The target is a DUF3263 domain-containing protein from Microbacterium.

Target sequence: MPTVPELFAFENQHPRHTSHKEMLIVDELGLAPARYYQLLNHAAGSLEGVQLDPILCRRVTHSRLVRDDRPAS

Starting nanobody, numbered sequentially along its chain: QVQLVESGGGLVQAGGSLRLSCAASGFTVSSYAMLWYRQAPGKQRELVAAITKSGTTVYADFVEGRFTISRGNAKNTVYLQMNSLSVEDTAVYYCATPRYGGGILLDPYWGQGTQVTVSS

All structures and binding effects here are predicted from modelled interfaces, not measured.

Problem: The binder's Thr52, in CDR2, grazes target Val26. Might valine in its place be expected to weaken binding?

Solution: Yes, poorer binding is expected, and the starting design remains the current lead. The variant has no reliable pose. Valine is similar in size, so the lost hydroxyl may matter.

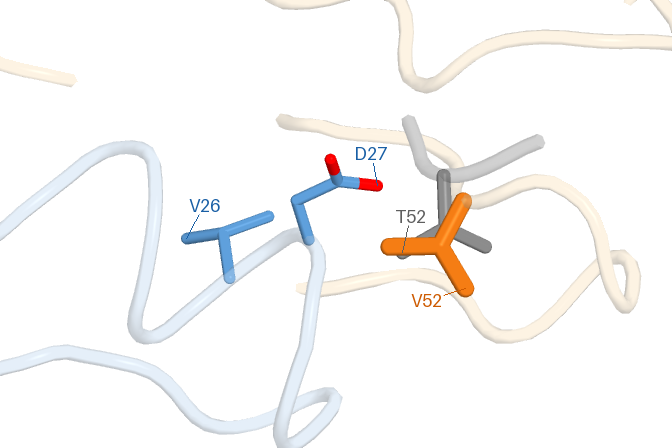
Valine (orange) in place of binder Thr52 (gray), with target Val26 and Asp27 (blue). Here and below, any dashes link polar atoms that lie close in one sampled model; only those that persist from model to model count as bonds in the text.

Problem: In the binder's CDR3, the Arg99 backbone hydrogen-bonds to target His20, while Tyr100 touches target Leu24 and hydrogen-bonds to target Asp27. True or false: tyrosine in place of Arg99, with asparagine in place of Tyr100, strengthens binding.

Solution: False; predicted binding is essentially unchanged, and neither mutation is kept. Neither new residue holds a steady contact, so the contacts leave this tolerance unexplained.

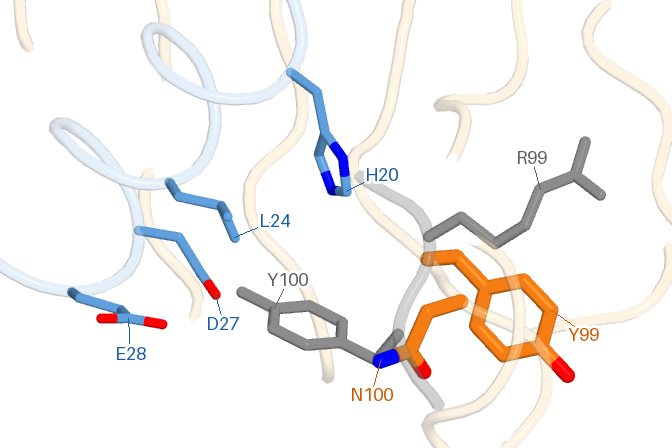
Binder Tyr99 and Asn100, with target His20, Leu24 and Asp27.

Problem: Binder Val58 rests against target loop residues Leu31 and Ala32, and binder Pro98 against Met23 in a target helix. What does serine in place of Val58, with histidine in place of Pro98, do to binding?

Solution: It greatly weakens predicted binding, leaving no dependable pose. Either polar replacement could spoil a hydrophobic contact.

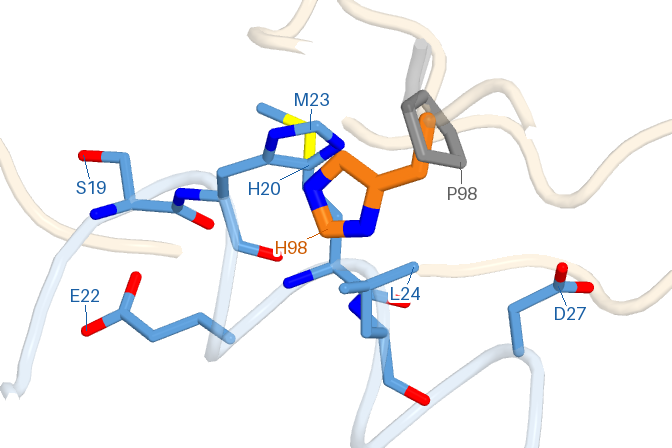
Histidine in place of Pro98, overlaid on the earlier pose near target Met23.

Problem: Binder Asp107, in CDR3, only brushes target His20. Might glutamate in its place be expected to weaken binding?

Solution: No; the variant should bind better, and becomes the current lead. Glu107 keeps the charge and reaches farther, yet still only brushes target His20, so the contacts do not explain the gain.

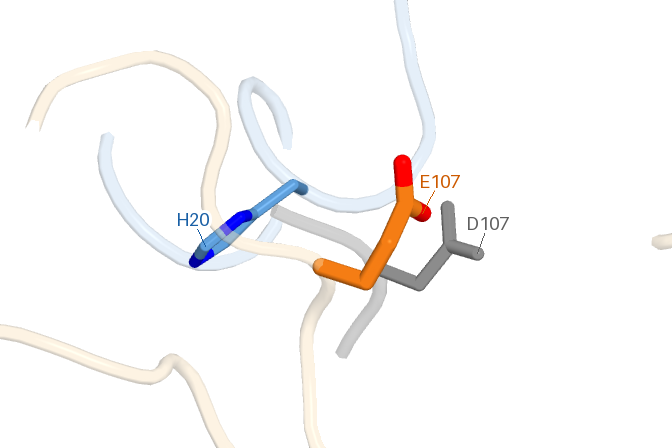
Glutamate in place of Asp107, with target His20.

Problem: Binder Lys53, in CDR2, grazes target Asp27, while Pro108, in CDR3, lies against target His20 and Met23. True or false: arginine in place of Lys53, with aspartate in place of Pro108, strengthens binding.

Solution: True, predicted binding improves, and both mutations join the current lead. Arg53 meets target Asp27 with a salt bridge and a backbone hydrogen bond. Asp108 preserves proline's contacts and adds a hydrogen bond to target His20. Together these gains seem to outweigh hydrogen bonds lost by binder Ala33 and Tyr37.

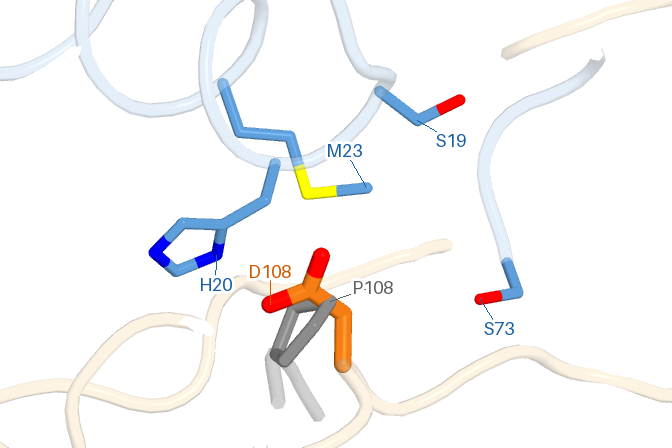
Aspartate in place of Pro108, with target His20 and Met23.

Problem: Binder Arg99 now only skims target His20, while binder Asp108 hydrogen-bonds to it. What does leucine in place of Arg99, with tyrosine in place of Asp108, do to binding?

Solution: Predicted binding falls sharply, and no trustworthy pose emerges. A bulky ring may fit poorly where the small aspartate sits, though leucine could contribute.

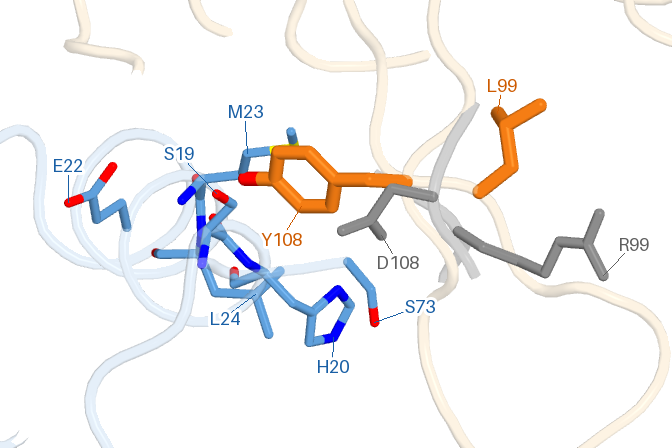
Binder Leu99 and Tyr108, overlaid on the earlier pose near target His20 and Met23.

Problem: Binder Ala33, in CDR1, touches target Asp27, the salt-bridge partner of binder Arg53. Might threonine in place of Ala33, with lysine in place of Arg53, be expected to weaken binding?

Solution: No; better binding is expected, and this becomes the current lead. Thr33 adds a hydrogen bond to target Asp27, which Lys53 hardly reaches, and binder Tyr37 regains its hydrogen bond to the backbone of target Ser19. These bonds may more than repay the lost salt bridge.

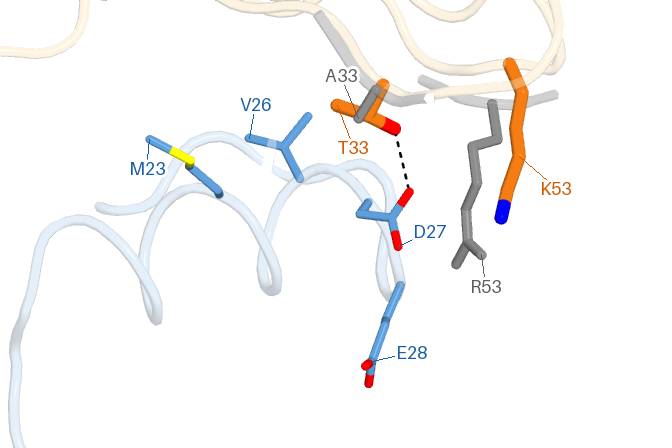
Binder Thr33 and Lys53, with target Val26 and Asp27.

Problem: Binder Arg99 grazes target His20, and binder Asp108 contacts target His20 and Met23. True or false: glutamine in place of Arg99, with arginine in place of Asp108, strengthens binding.

Solution: False; computed binding is far weaker, with no reliable pose. A long, positive side chain plausibly cannot replace aspartate as histidine's partner, although its effect is not isolated.

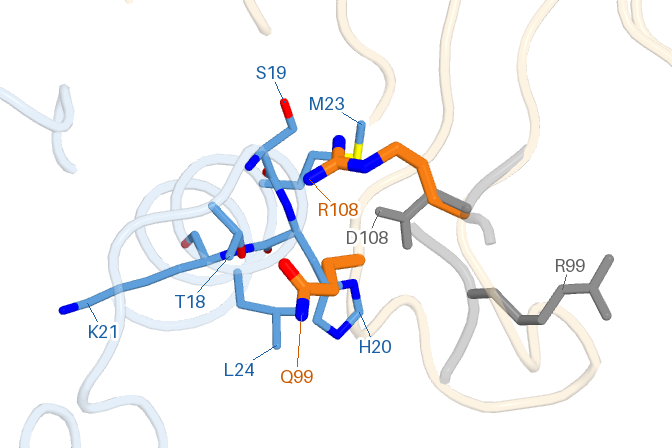
Binder Gln99 and Arg108, overlaid on the earlier pose near target His20 and Met23.

Problem: Binder Lys53 brushes target Asp27, while binder Tyr100 hydrogen-bonds to it and leans on target Leu24. What does valine in place of Lys53, with tryptophan in place of Tyr100, do to binding?

Solution: It weakens predicted binding severely, and the pose is uncertain. Tryptophan is larger and lacks the hydroxyl, while valine removes a positive charge near an acid. Either could be responsible.

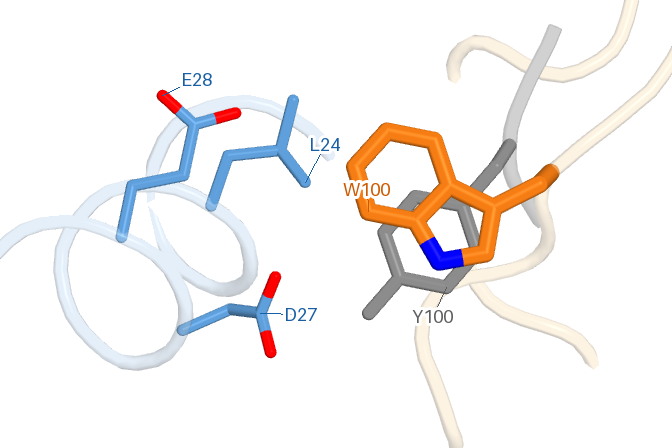
Tryptophan in place of Tyr100, overlaid on the earlier pose near target Leu24 and Asp27.

Problem: Target His20 has a glancing contact with binder Arg99 and a hydrogen bond with binder Asp108. Might glutamine in place of Arg99, with leucine in place of Asp108, be expected to weaken binding?

Solution: Yes, much poorer binding is expected. Leu108 touches only target Met23, and Gln99 has no steady partner. Binder Tyr100 trades its hydrogen bond with target Asp27 for one with the target's His20 backbone. Hydrophobic contact at position 108 seems a poor substitute for aspartate's bond.

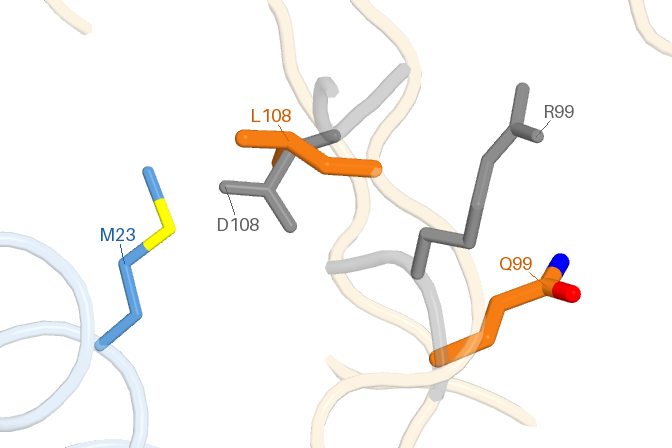
Binder Gln99 and Leu108 with target Met23, the earlier binder overlaid on the new pose.

Problem: Binder Leu35, in CDR1, nestles against target Met23. True or false: glycine in place of Leu35 strengthens binding.

Solution: False; modelled binding gets far weaker, with no convincing pose. Removing the side chain probably leaves a cavity beside the methionine and may loosen the nanobody itself.

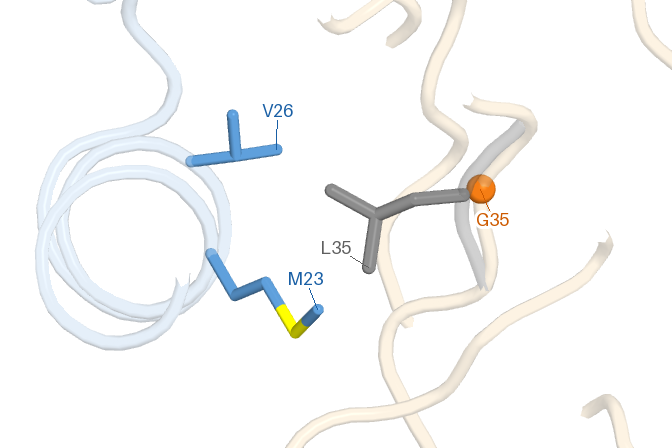
Glycine in place of Leu35, overlaid on the earlier pose near target Met23 and Val26.

Problem: Binder Lys53 skims target Asp27, while binder Tyr100 bonds to it and touches target Leu24. What does arginine in place of Lys53, with asparagine in place of Tyr100, do to binding?

Solution: It weakens predicted binding. Arg53 forms its salt bridge with target Asp27, but Asn100 makes no lasting contact. Losing the ring may be the cost here, though Asn100 is tolerated alongside Tyr99 in the starting design, so context appears to matter.

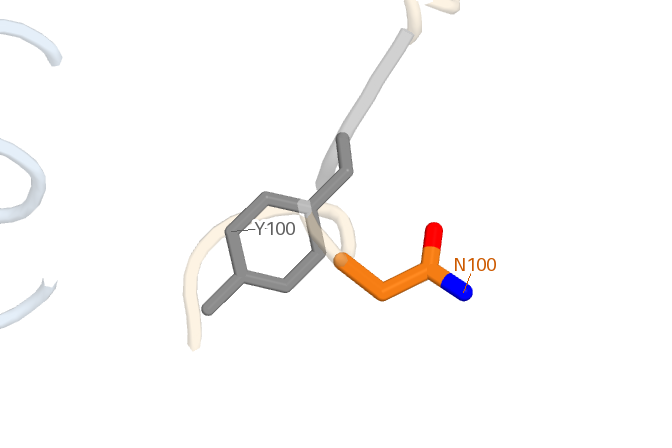
Asparagine in place of Tyr100, the earlier binder overlaid on the new pose.

Problem: Binder Thr33 hydrogen-bonds to target Asp27, and binder Pro98 sits against target Met23. Might serine in place of Thr33, with lysine in place of Pro98, be expected to weaken binding?

Solution: Yes, far poorer binding is expected, and the pose is unresolved. Serine keeps a hydroxyl, so a flexible, charged lysine beside the methionine is the likelier cause.

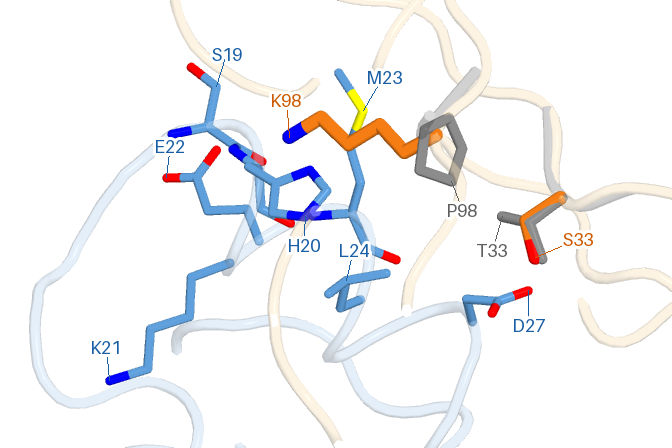
Binder Ser33 and Lys98, overlaid on the earlier pose near target Met23 and Asp27.

Problem: Binder Pro98 and Asp108 both touch target Met23, and the aspartate bonds to target His20. True or false: glycine in place of Pro98, with serine in place of Asp108, strengthens binding.

Solution: False; predicted binding drops steeply, without a dependable pose. The smaller residues may cover the methionine less well and leave CDR3 too mobile.

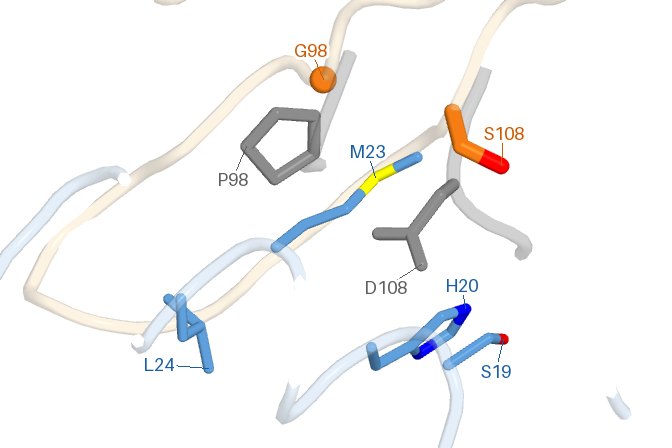
Binder Gly98 and Ser108, with target His20 and Met23.

Problem: Binder Pro98 contacts target Met23, and binder Tyr100 contacts target Leu24 and Asp27. What does serine in place of Pro98, with phenylalanine in place of Tyr100, do to binding?

Solution: It greatly weakens computed binding. Ser98 touches target Met23 and hydrogen-bonds to target His20. Phe100 lies against target Met23, Leu24 and Asp27 but loses tyrosine's hydrogen bond. Since packing persists, the missing hydroxyl or proline's lost rigidity may be responsible.

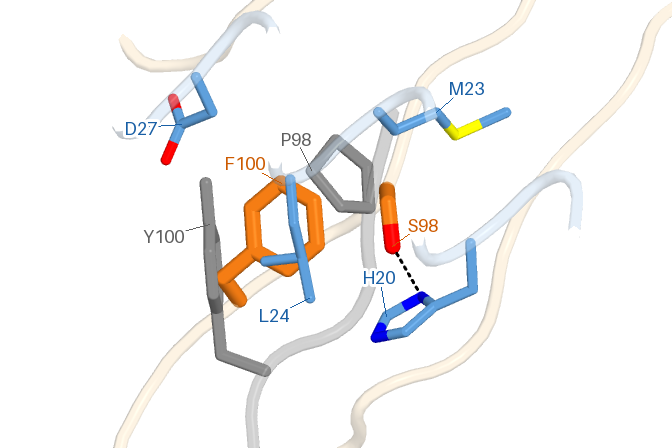
Binder Ser98 and Phe100, with target His20, Met23, Leu24 and Asp27.

Problem: Binder Lys53 grazes target Asp27, and Ala96, in CDR3, grazes target Met23. Might glutamate in place of Lys53, with valine in place of Ala96, be expected to weaken binding?

Solution: Yes, much poorer binding is expected, with no settled pose. Glutamate may repel the target's aspartate, and valine may crowd its methionine.

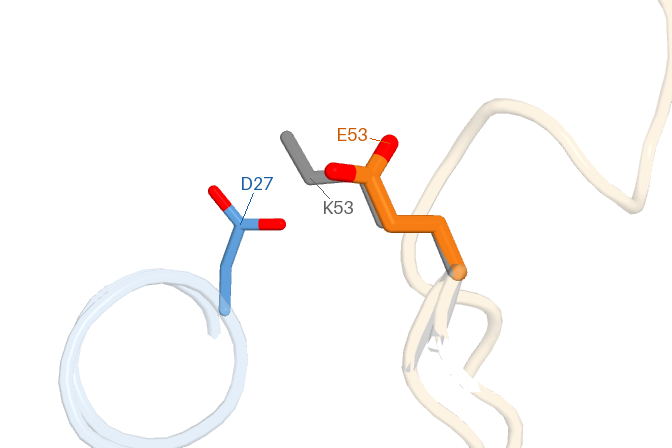
Glutamate in place of Lys53, overlaid on the earlier pose near target Asp27.

Problem: Binder Ser31, in CDR1, has no stable target contact, and binder Arg99 brushes target His20. True or false: aspartate in place of Ser31, with glutamine in place of Arg99, strengthens binding.

Solution: False; predicted binding gets weaker. Contacts at both positions are unchanged and offer no explanation, though a more negative binder may suit this acidic patch less well.

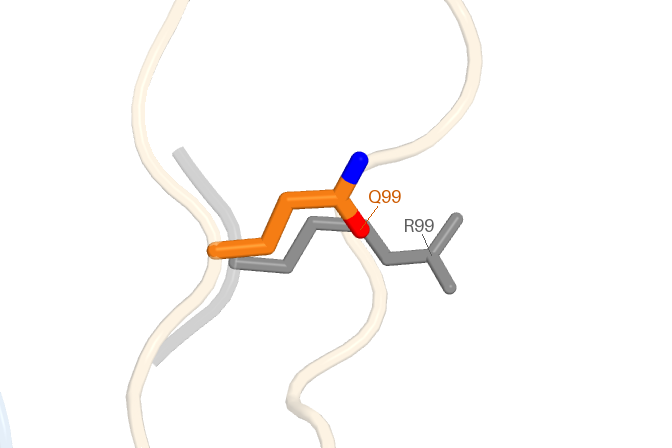
Glutamine in place of binder Arg99.

The best design overall carries threonine in place of Ala33, glutamate in place of Asp107 and aspartate in place of Pro108, and is predicted to bind far better than the start.

Its sequence: QVQLVESGGGLVQAGGSLRLSCAASGFTVSSYTMLWYRQAPGKQRELVAAITKSGTTVYADFVEGRFTISRGNAKNTVYLQMNSLSVEDTAVYYCATPRYGGGILLEDYWGQGTQVTVSS

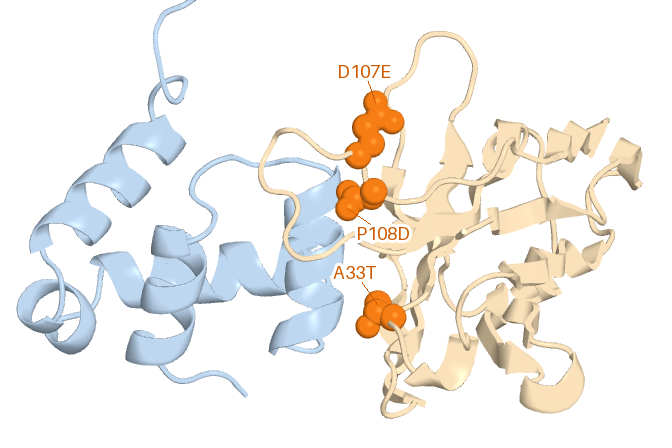
The final complex, with the target pale blue, the binder pale orange and the mutated side chains as orange spheres.

The predictions favor a binder that surrounds target Met23 with nonpolar side chains, here Leu35, Pro98 and the framework rings of Tyr37 and Trp110. Along the same helix they favor hydrogen-bonding partners: binder Asp108 for target His20, binder Tyr37 for target Ser19 and Glu22, and the hydroxyl-bearing binder residues Thr33 and Tyr100 for target Asp27. The binder's compact Ala50, Thr52 and Val58 cover target Val26, with Val58 also reaching the target's loop, and binder Leu47 meets target Pro33. Glutamate is preferred to aspartate at binder position 107, for unclear reasons.

The predictions disfavor glycine at binder position 35 and valine at 52. On the evidence of paired mutations only, they also argue against replacing the binder's Pro98 or Asp108, changing Tyr100 in this design, or giving up the positive charge at position 53.